# Reading a nanobody interface with TusB

The target, sulfurtransferase complex subunit TusB from Photobacterium: MLHIFTRSPFQSQAFSDAAAIISKNDSILLIQDAVIAATVEKSPIFQFHDAGVKIYLLAEDIVARGLQGKLRVDVNVVDYKGFVGLTVDNEAQMKWA

The starting binder, a nanobody: QVQLQESGGGLEQPGGSLRLSCATSGVISGFFFVGWYRQAPGKQRELVATFFSDGTTYYADFVEGRFTISRDNAKNTVYLQMNGLRPEDTAVYYCHANLRRDDTGFFKNYWGQGTQVTVSS

Predicted complex (target, then binder):
């Protein structure tokens, strides 16, 4: 399953809520304000990264927010084509508001 | 049950135009994106264009400004306006939608049956 986050960890508890549901075989995609989660020191995505969950991030949303060079987690950066490809590769997606 | 219905394909001359439609039928609570893939004989399916729920659009490089994707919110229908058609645009065009059926937050992929676009040489 692909889990898609759209909101900042400072504005939402979505990452904490998802922790009980996300499994090691799932993937995470950060878009919109959620890309901020990859730029902060005590990010809730570290637990998923450390557990080996594949984490993807939309490059266009990093650029739009001026966050180039600010990534603190080794994540897979994708463009819009890669984003749509991830949804094709997974049978279902969960969008966390 | 949710279904996607493509229409608007057909035979056209080089430089001509076609407008593809993808209508969503059935009960849905929202969409994440709706777009188009194409598949030519002997080739892999490739992304053409995508319309996202926030109004953002994506086009593959080979589109080169010739196609425009748009949505009629009232009709739950997405359009692909195809101008400047070339023989290499000949393919089956598939509607692809990522739709939510209820308020659980789950989205699923849906595919249309495909509509043939043929551009004569």

The site centres on a target helix bearing Tyr80, Lys81, Phe83, Val84, Thr87 and Val88, and a strand running from Gln93 to Trp96. Numbering is sequential along each chain, not by an antibody scheme.

All structures and binding outcomes here are predicted, not measured. Every swap is in the binder, and each variant is compared with the baseline, the best design so far.

## 1. Positions 50 and 58

Problem: In CDR2, Thr50 touches target Val84, and Tyr58 lies against target Tyr80 and Lys81. With asparagine in place of Thr50 and tryptophan in place of Tyr58, what verdict describes the predicted effect on binding?

Solution: Improvement, and both swaps enter the baseline. Trp58 keeps both partners, while Asn50 only grazes Val84. The broader ring may cover the helix better, but this variant cannot separate the swaps.

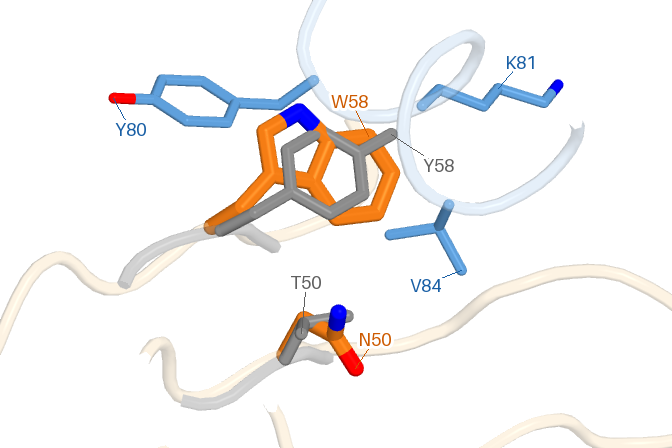
Asn50 and Trp58 near target Tyr80, Lys81 and Val84, with old side chains gray, new ones orange and target residues blue. Only one of the repeated predictions is pictured each time, with dashes for its possible hydrogen bonds; some don't hold up in repeat predictions, and the text doesn't count them.

## 2. Positions 32 and 33

Problem: In CDR1, Phe32 nestles among target Ile4, Ile31, Phe83 and Lys95, and Phe33 meets target Val84 and Thr87. Does tyrosine in place of each improve or worsen predicted binding?

Solution: It worsens it greatly, leaving no reliably placed complex. Burying a hydroxyl in this mostly greasy patch may be costly, though either swap could be responsible.

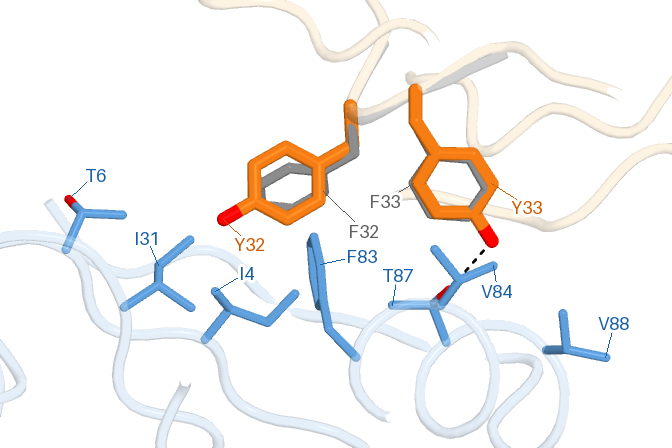
Tyrosines at 32 and 33, with target Ile4, Ile31, Phe83, Val84 and Thr87.

## 3. Positions 50 and 107

Problem: Asn50 skims target Val84. In CDR3, Phe107 pairs backbones with target Gln93 and leans on target Lys95. Is leucine in place of Asn50, with valine in place of Phe107, predicted to bind more strongly, more weakly or the same?

Solution: More weakly. Leu50 reaches Val84, but binder Phe52 loses it. Val107 keeps the backbone bond while trading Lys95 for side-chain contact with Gln93. Crowding by leucine or the shorter reach of valine could be to blame.

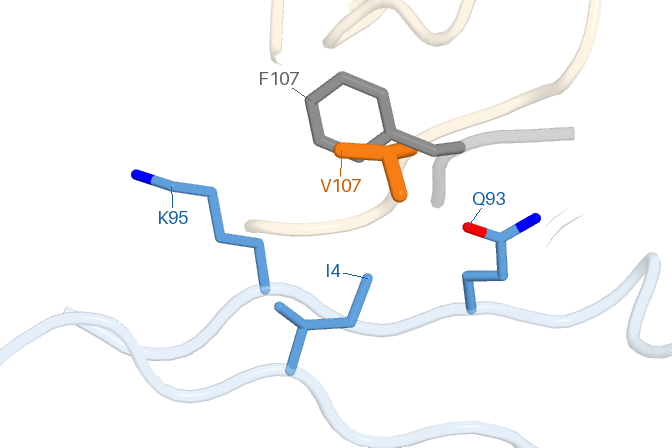
Valine in place of Phe107, with target Ile4, Gln93 and Lys95.

## 4. Position 106

Problem: Phe106 in CDR3 rests against target Met1 and Met94. What is the predicted consequence of asparagine in place of Phe106?

Solution: Decline, and a steep one, with no dependable binding arrangement. Flexible, nonpolar methionines suit an aromatic ring, and a small polar amide probably cannot replace it.

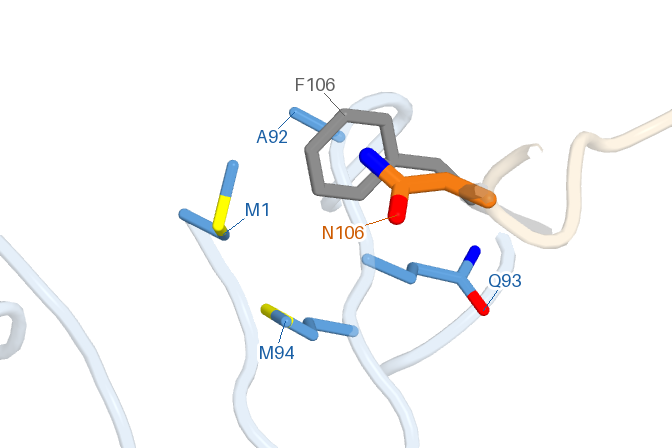
Asparagine in place of Phe106, with target Met1 and Met94.

## 5. Position 107

Problem: Phe107 still has its backbone bond to target Gln93 and its contact with target Lys95. Would glutamate in place of Phe107 help or hurt predicted binding?

Solution: It helps, and Glu107 joins the baseline. Both interactions survive. Elsewhere, binder Phe32 exchanges target Ile4 for Thr6, Phe33 gains target Phe83, and Trp58 loses target Tyr80. A polar group may suit the neighbouring lysine, but no salt bridge appears, so the cause is uncertain.

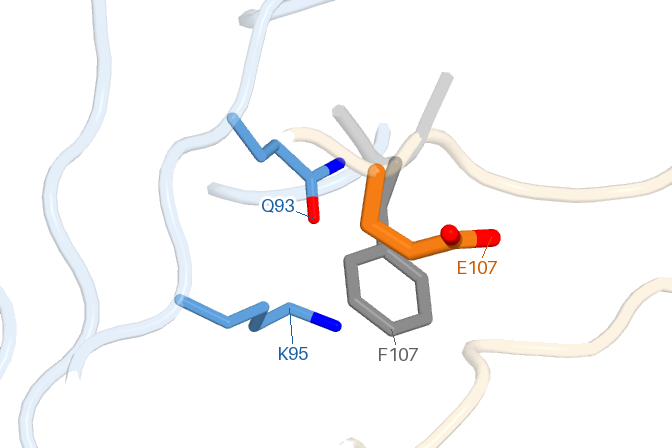
Glutamate in place of Phe107, with target Gln93 and Lys95.

## 6. Positions 32 and 98

Problem: Phe32 contacts target Thr6, Ile31, Phe83 and Lys95, while Asn98 in CDR3 hydrogen-bonds to target Gln93 and Lys95. Where does alanine in place of Phe32, with glutamine in place of Asn98, belong: stronger, weaker or unchanged predicted binding?

Solution: Much weaker, and the binder finds no convincing position. Alanine presumably leaves a hollow, and the longer amide may overshoot its partners. Their separate costs are unknown.

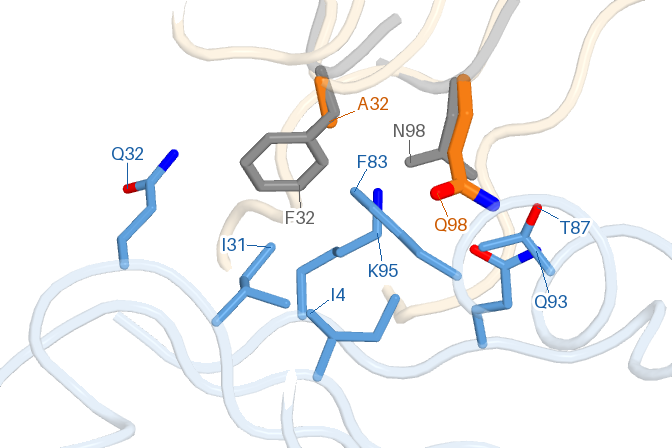
Ala32 and Gln98 overlaid on the baseline's pose, with target Ile31, Phe83, Gln93 and Lys95.

## 7. Position 52

Problem: Phe52 in CDR2 sits against target Tyr80, Phe83 and Val84. Which word captures the predicted effect of tryptophan in place of Phe52?

Solution: Decline, a large one, with no trustworthy complex. Tryptophan remains aromatic, so its size or shape is the likely difficulty.

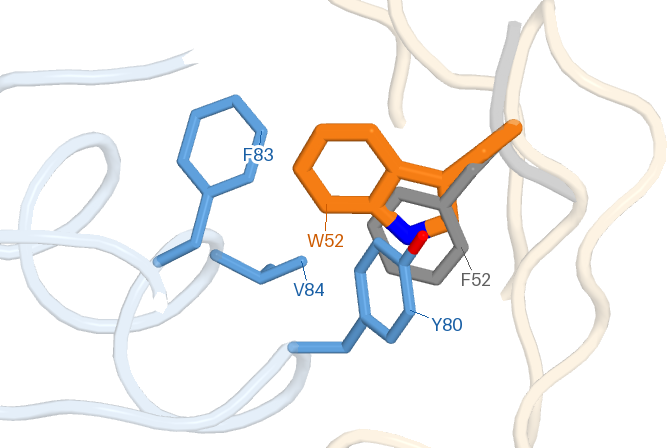
Trp52 overlaid on the baseline's pose, with target Tyr80, Phe83 and Val84.

## 8. Positions 33 and 98

Problem: Phe33 covers target Phe83, Val84 and Thr87, and Asn98 bonds to target Gln93 and Lys95. Can you tell whether methionine in place of Phe33, with arginine in place of Asn98, improves or worsens predicted binding?

Solution: It worsens it sharply, and the docking becomes uncertain. Methionine gives up a flat ring, and arginine brings bulk and positive charge toward Lys95. Either could matter.

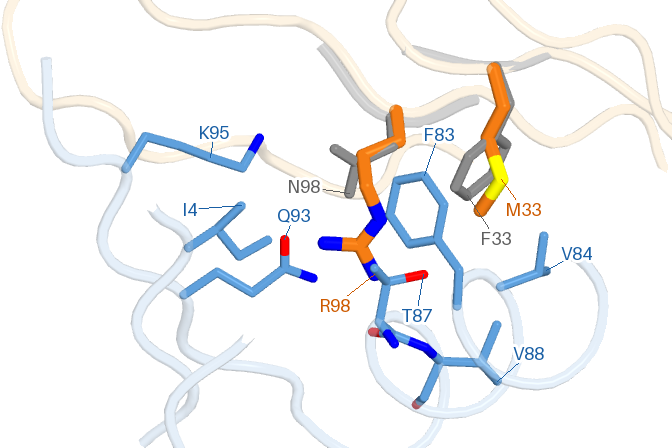
Met33 and Arg98 overlaid on the baseline's pose, with target Phe83, Val84, Thr87, Gln93 and Lys95.

## 9. Position 50

Problem: Asn50 makes only glancing contact with target Val84. Sort threonine in place of Asn50 by its prediction: stronger binder, weaker binder or no change.

Solution: Stronger binder, so the original threonine returns to the baseline. Its contact with Val84 is just as faint, leaving the gain unexplained. This does suggest that Trp58 drove the first variant's improvement.

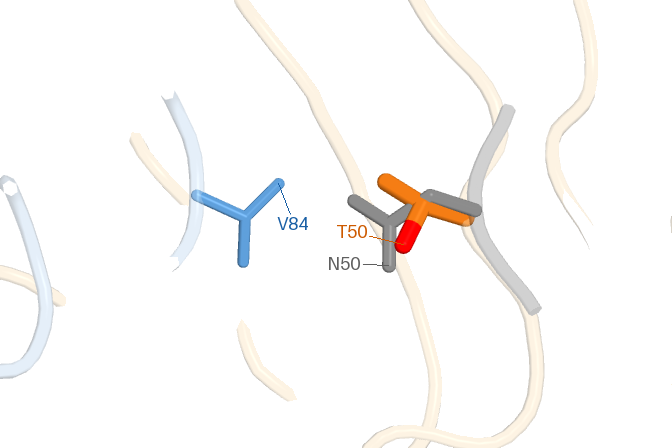
Threonine in place of Asn50, with target Val84.

## 10. Position 56

Problem: Thr56 in CDR2 touches target Tyr80. Describe the predicted effect of alanine in place of Thr56.

Solution: Improvement, and Ala56 is carried forward. It still touches Tyr80, while binder Thr50 settles against target Val84 and Arg101 meets target Lys95. A smaller side chain may let the loop seat better, even though binder Asp54 now approaches the like-charged target Asp61.

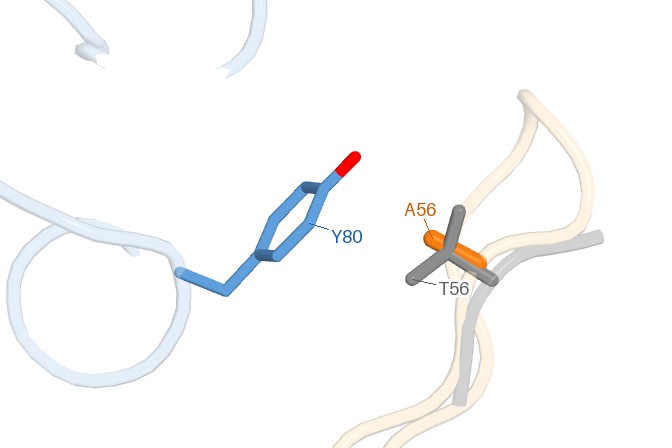
Alanine in place of Thr56, with target Tyr80.

## 11. Position 52

Problem: Phe52 still contacts target Tyr80, Phe83 and Val84. On this updated baseline, does tryptophan in place of Phe52 improve or worsen predicted binding?

Solution: It worsens it greatly. Trp52 keeps all three partners, but binder Thr50 loses Val84, and hydrogen bonds vanish from binder Asp54 to Tyr80 and from Asn109 to target Glu91. The larger ring appears to displace its neighbours.

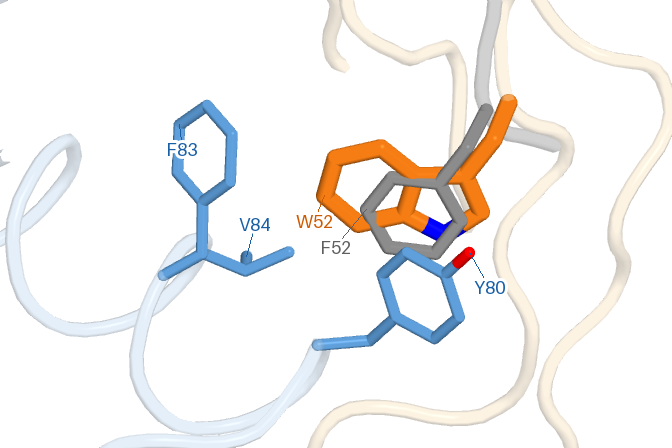
Tryptophan in place of Phe52, with target Tyr80, Phe83 and Val84.

## 12. Position 33

Problem: Phe33 lies across target Phe83, Val84 and Thr87. Does isoleucine in place of Phe33 give a stronger, weaker or unchanged binder in the prediction?

Solution: Weaker. Ile33 has the same partners, yet binder Phe32 loses target Thr6 and Asp54 loses its bond to target Tyr80. Shape seems to matter here as well as greasiness.

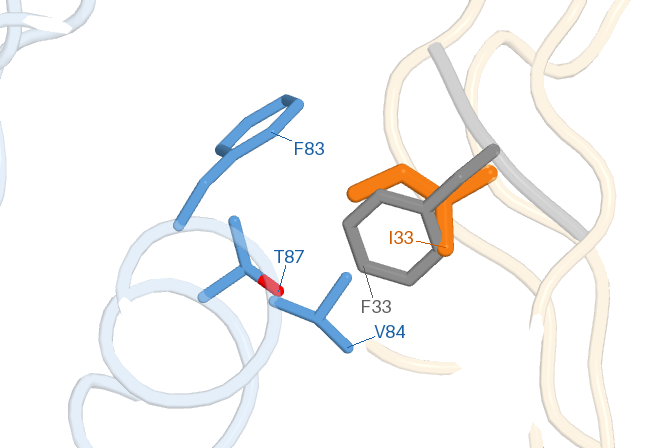
Isoleucine in place of Phe33, with target Phe83, Val84 and Thr87.

## 13. Positions 33 and 104

Problem: Phe33 has the same helix contacts, and Thr104 in CDR3 touches target Trp96 and hydrogen-bonds to the backbone of target Ala97. What word fits the predicted effect of tyrosine in place of Phe33, with serine in place of Thr104?

Solution: Decline. Both keep their contacts, and Tyr33 even adds a hydrogen bond to target Thr87. However, binder Tyr37 and Thr50 lose target Val84. The new bond may come at the expense of packing, though serine could contribute.

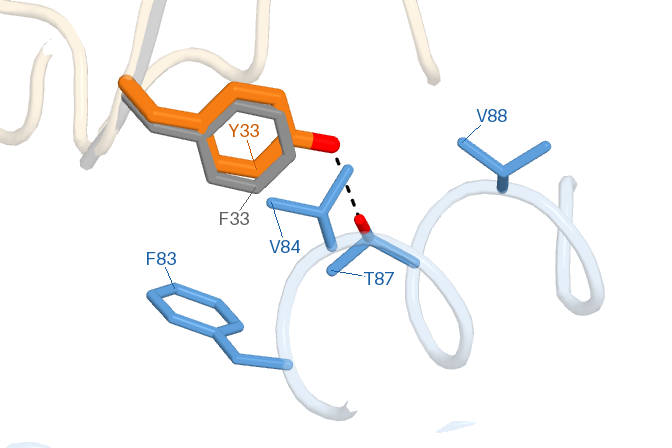
Tyrosine in place of Phe33, with target Phe83, Val84, Thr87 and Val88.

## 14. Position 105

Problem: Gly105 in CDR3 pairs its backbone with that of target Lys95. Is isoleucine in place of Gly105 predicted to help or hurt binding?

Solution: It hurts badly. Ile105 touches target Met94, but the backbone bond disappears, as do the links from binder Asn98, Leu99 and Arg101 to Lys95. The bulky side chain probably pries the loop from the strand.

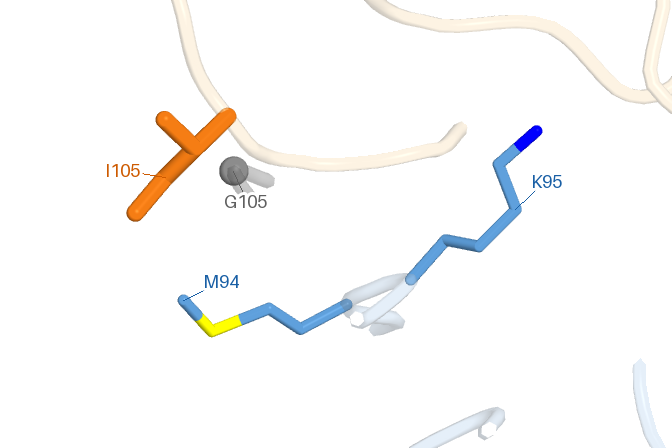
Isoleucine in place of Gly105, with target Met94 and Lys95.

## 15. Position 107

Problem: Glu107 bonds to the backbone of target Gln93 and rests on target Lys95. Which bin takes tyrosine in place of Glu107: stronger, weaker or unchanged predicted binding?

Solution: About unchanged, so Glu107 stays. Tyr107 keeps both interactions and lies against Gln93 too, while some helix contacts lapse. Negative charge seems unnecessary, and the backbone bond is common to every residue tried here.

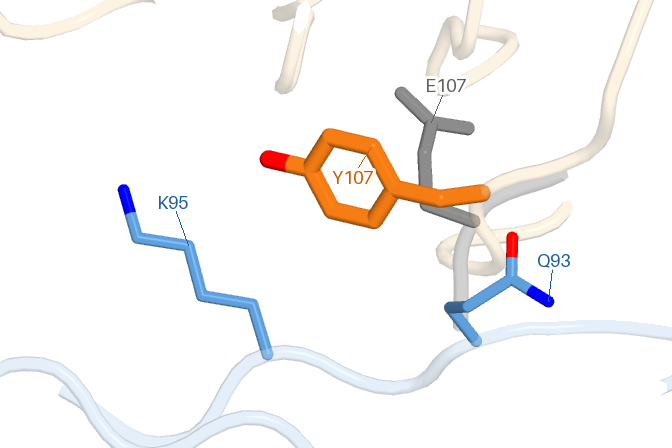
Tyrosine in place of Glu107, with target Gln93 and Lys95.

## 16. Position 105

Problem: Gly105 retains its backbone bond to target Lys95. What is predicted for serine in place of Gly105?

Solution: Decline, though milder than with isoleucine. The bond survives, so the contacts offer no explanation. The loop may need a backbone shape that glycine adopts most easily.

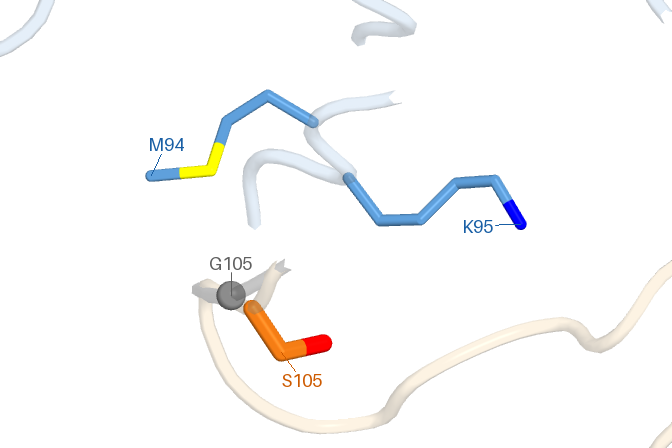
Serine in place of Gly105, with target Met94 and Lys95.

## 17. Position 104

Problem: Thr104 meets target Trp96 and bonds to the backbone of target Ala97. Does valine in place of Thr104 improve or worsen predicted binding?

Solution: It worsens it. Val104 still meets Trp96, but the bond to Ala97 is gone. Since the two side chains are similar in shape, the missing hydroxyl is the likely cause.

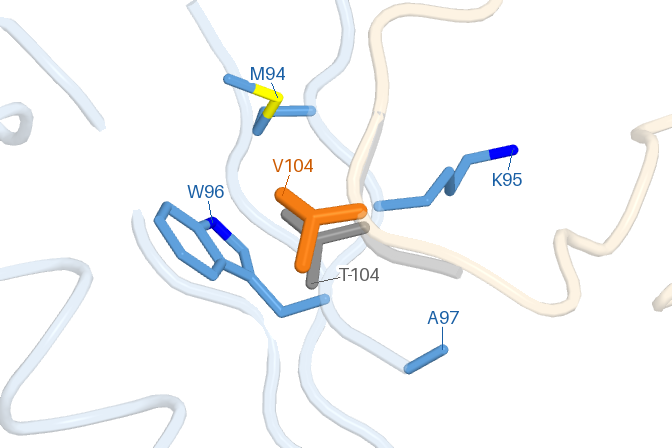
Valine in place of Thr104, with target Trp96 and Ala97.

## 18. Position 58

Problem: Trp58 lies against target Lys81. Sort glutamate in place of Trp58 as a predicted stronger binder, weaker binder or no change.

Solution: Weaker binder. Glu58 forms no salt bridge with Lys81, instead touching target Tyr80 and coming close to target Glu60. Repulsion and the lost aromatic surface probably both count.

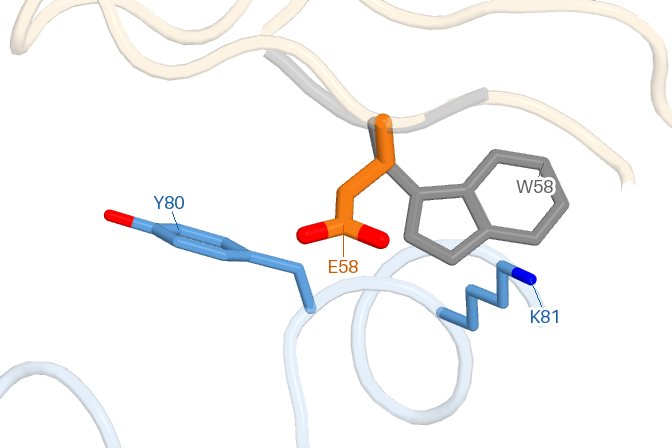
Glutamate in place of Trp58, with target Tyr80 and Lys81.

## 19. Positions 52 and 98

Problem: Phe52 contacts target Tyr80, Phe83 and Val84, while Asn98 touches target Thr87 and bonds to target Gln93 and Lys95. What verdict describes the predicted effect of tryptophan in place of Phe52, with tyrosine in place of Asn98?

Solution: Decline, a severe one. Trp52 keeps its partners, and Tyr98 holds Thr87 and Gln93 but drops the bond to Lys95. Trp52 alone is already very costly, so tyrosine's share is unclear.

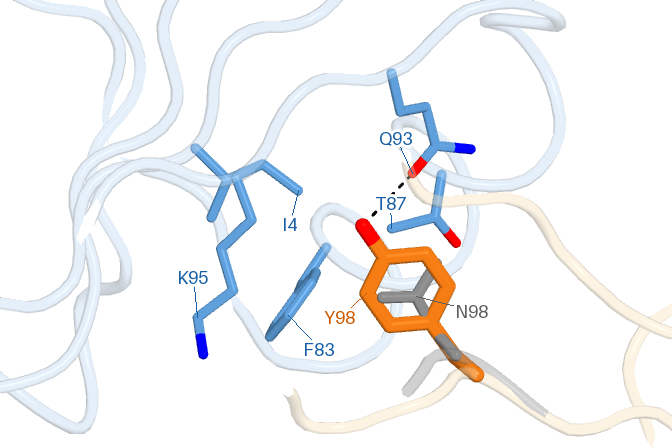
Tyrosine in place of Asn98, with target Thr87, Gln93 and Lys95.

## The best design and what TusB wants

The best design is variant 10: QVQLQESGGGLEQPGGSLRLSCATSGVISGFFFVGWYRQAPGKQRELVATFFSDGATWYADFVEGRFTISRDNAKNTVYLQMNGLRPEDTAVYYCHANLRRDDTGFEKNYWGQGTQVTVSS

It carries alanine in place of Thr56, tryptophan in place of Tyr58 and glutamate in place of Phe107. It is predicted to bind far better than the start, with a confidently modelled interface.

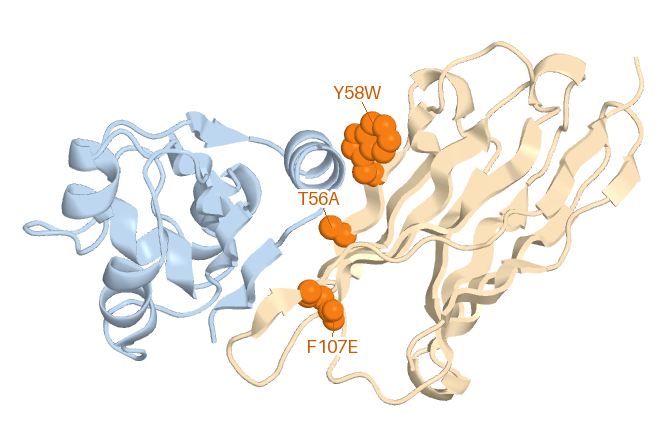
The whole final complex, with the target pale blue, the binder pale orange and the changed side chains as orange spheres.

Around the target's helix, the predictions favor well-fitted aromatic rings: binder Phe33 and Phe52, with Phe32 alongside, although that residue is never changed alone. They favor a small residue at 56 beside target Tyr80, threonine at 50 near target Val84, and tryptophan at 58 against target Lys81. Framework Tyr37, Leu47 and Trp111, all untested, complete the cover over target Val84 and Val88.

Along the target's strand, the predictions favor backbone pairing through binder Gly105 and position 107, where glutamate and tyrosine serve about equally. They also favor a hydroxyl at 104 for target Ala97 and the ring of Phe106 against the target's methionines. Asn98 is worth keeping for its bonds to target Gln93 and Lys95, though its replacements all come with another swap.

The predictions argue against extra bulk at 52, a side chain at 105, a small polar residue at 106 and negative charge at 58. Above all, they favor swaps that preserve the surrounding fit over those that merely add a contact.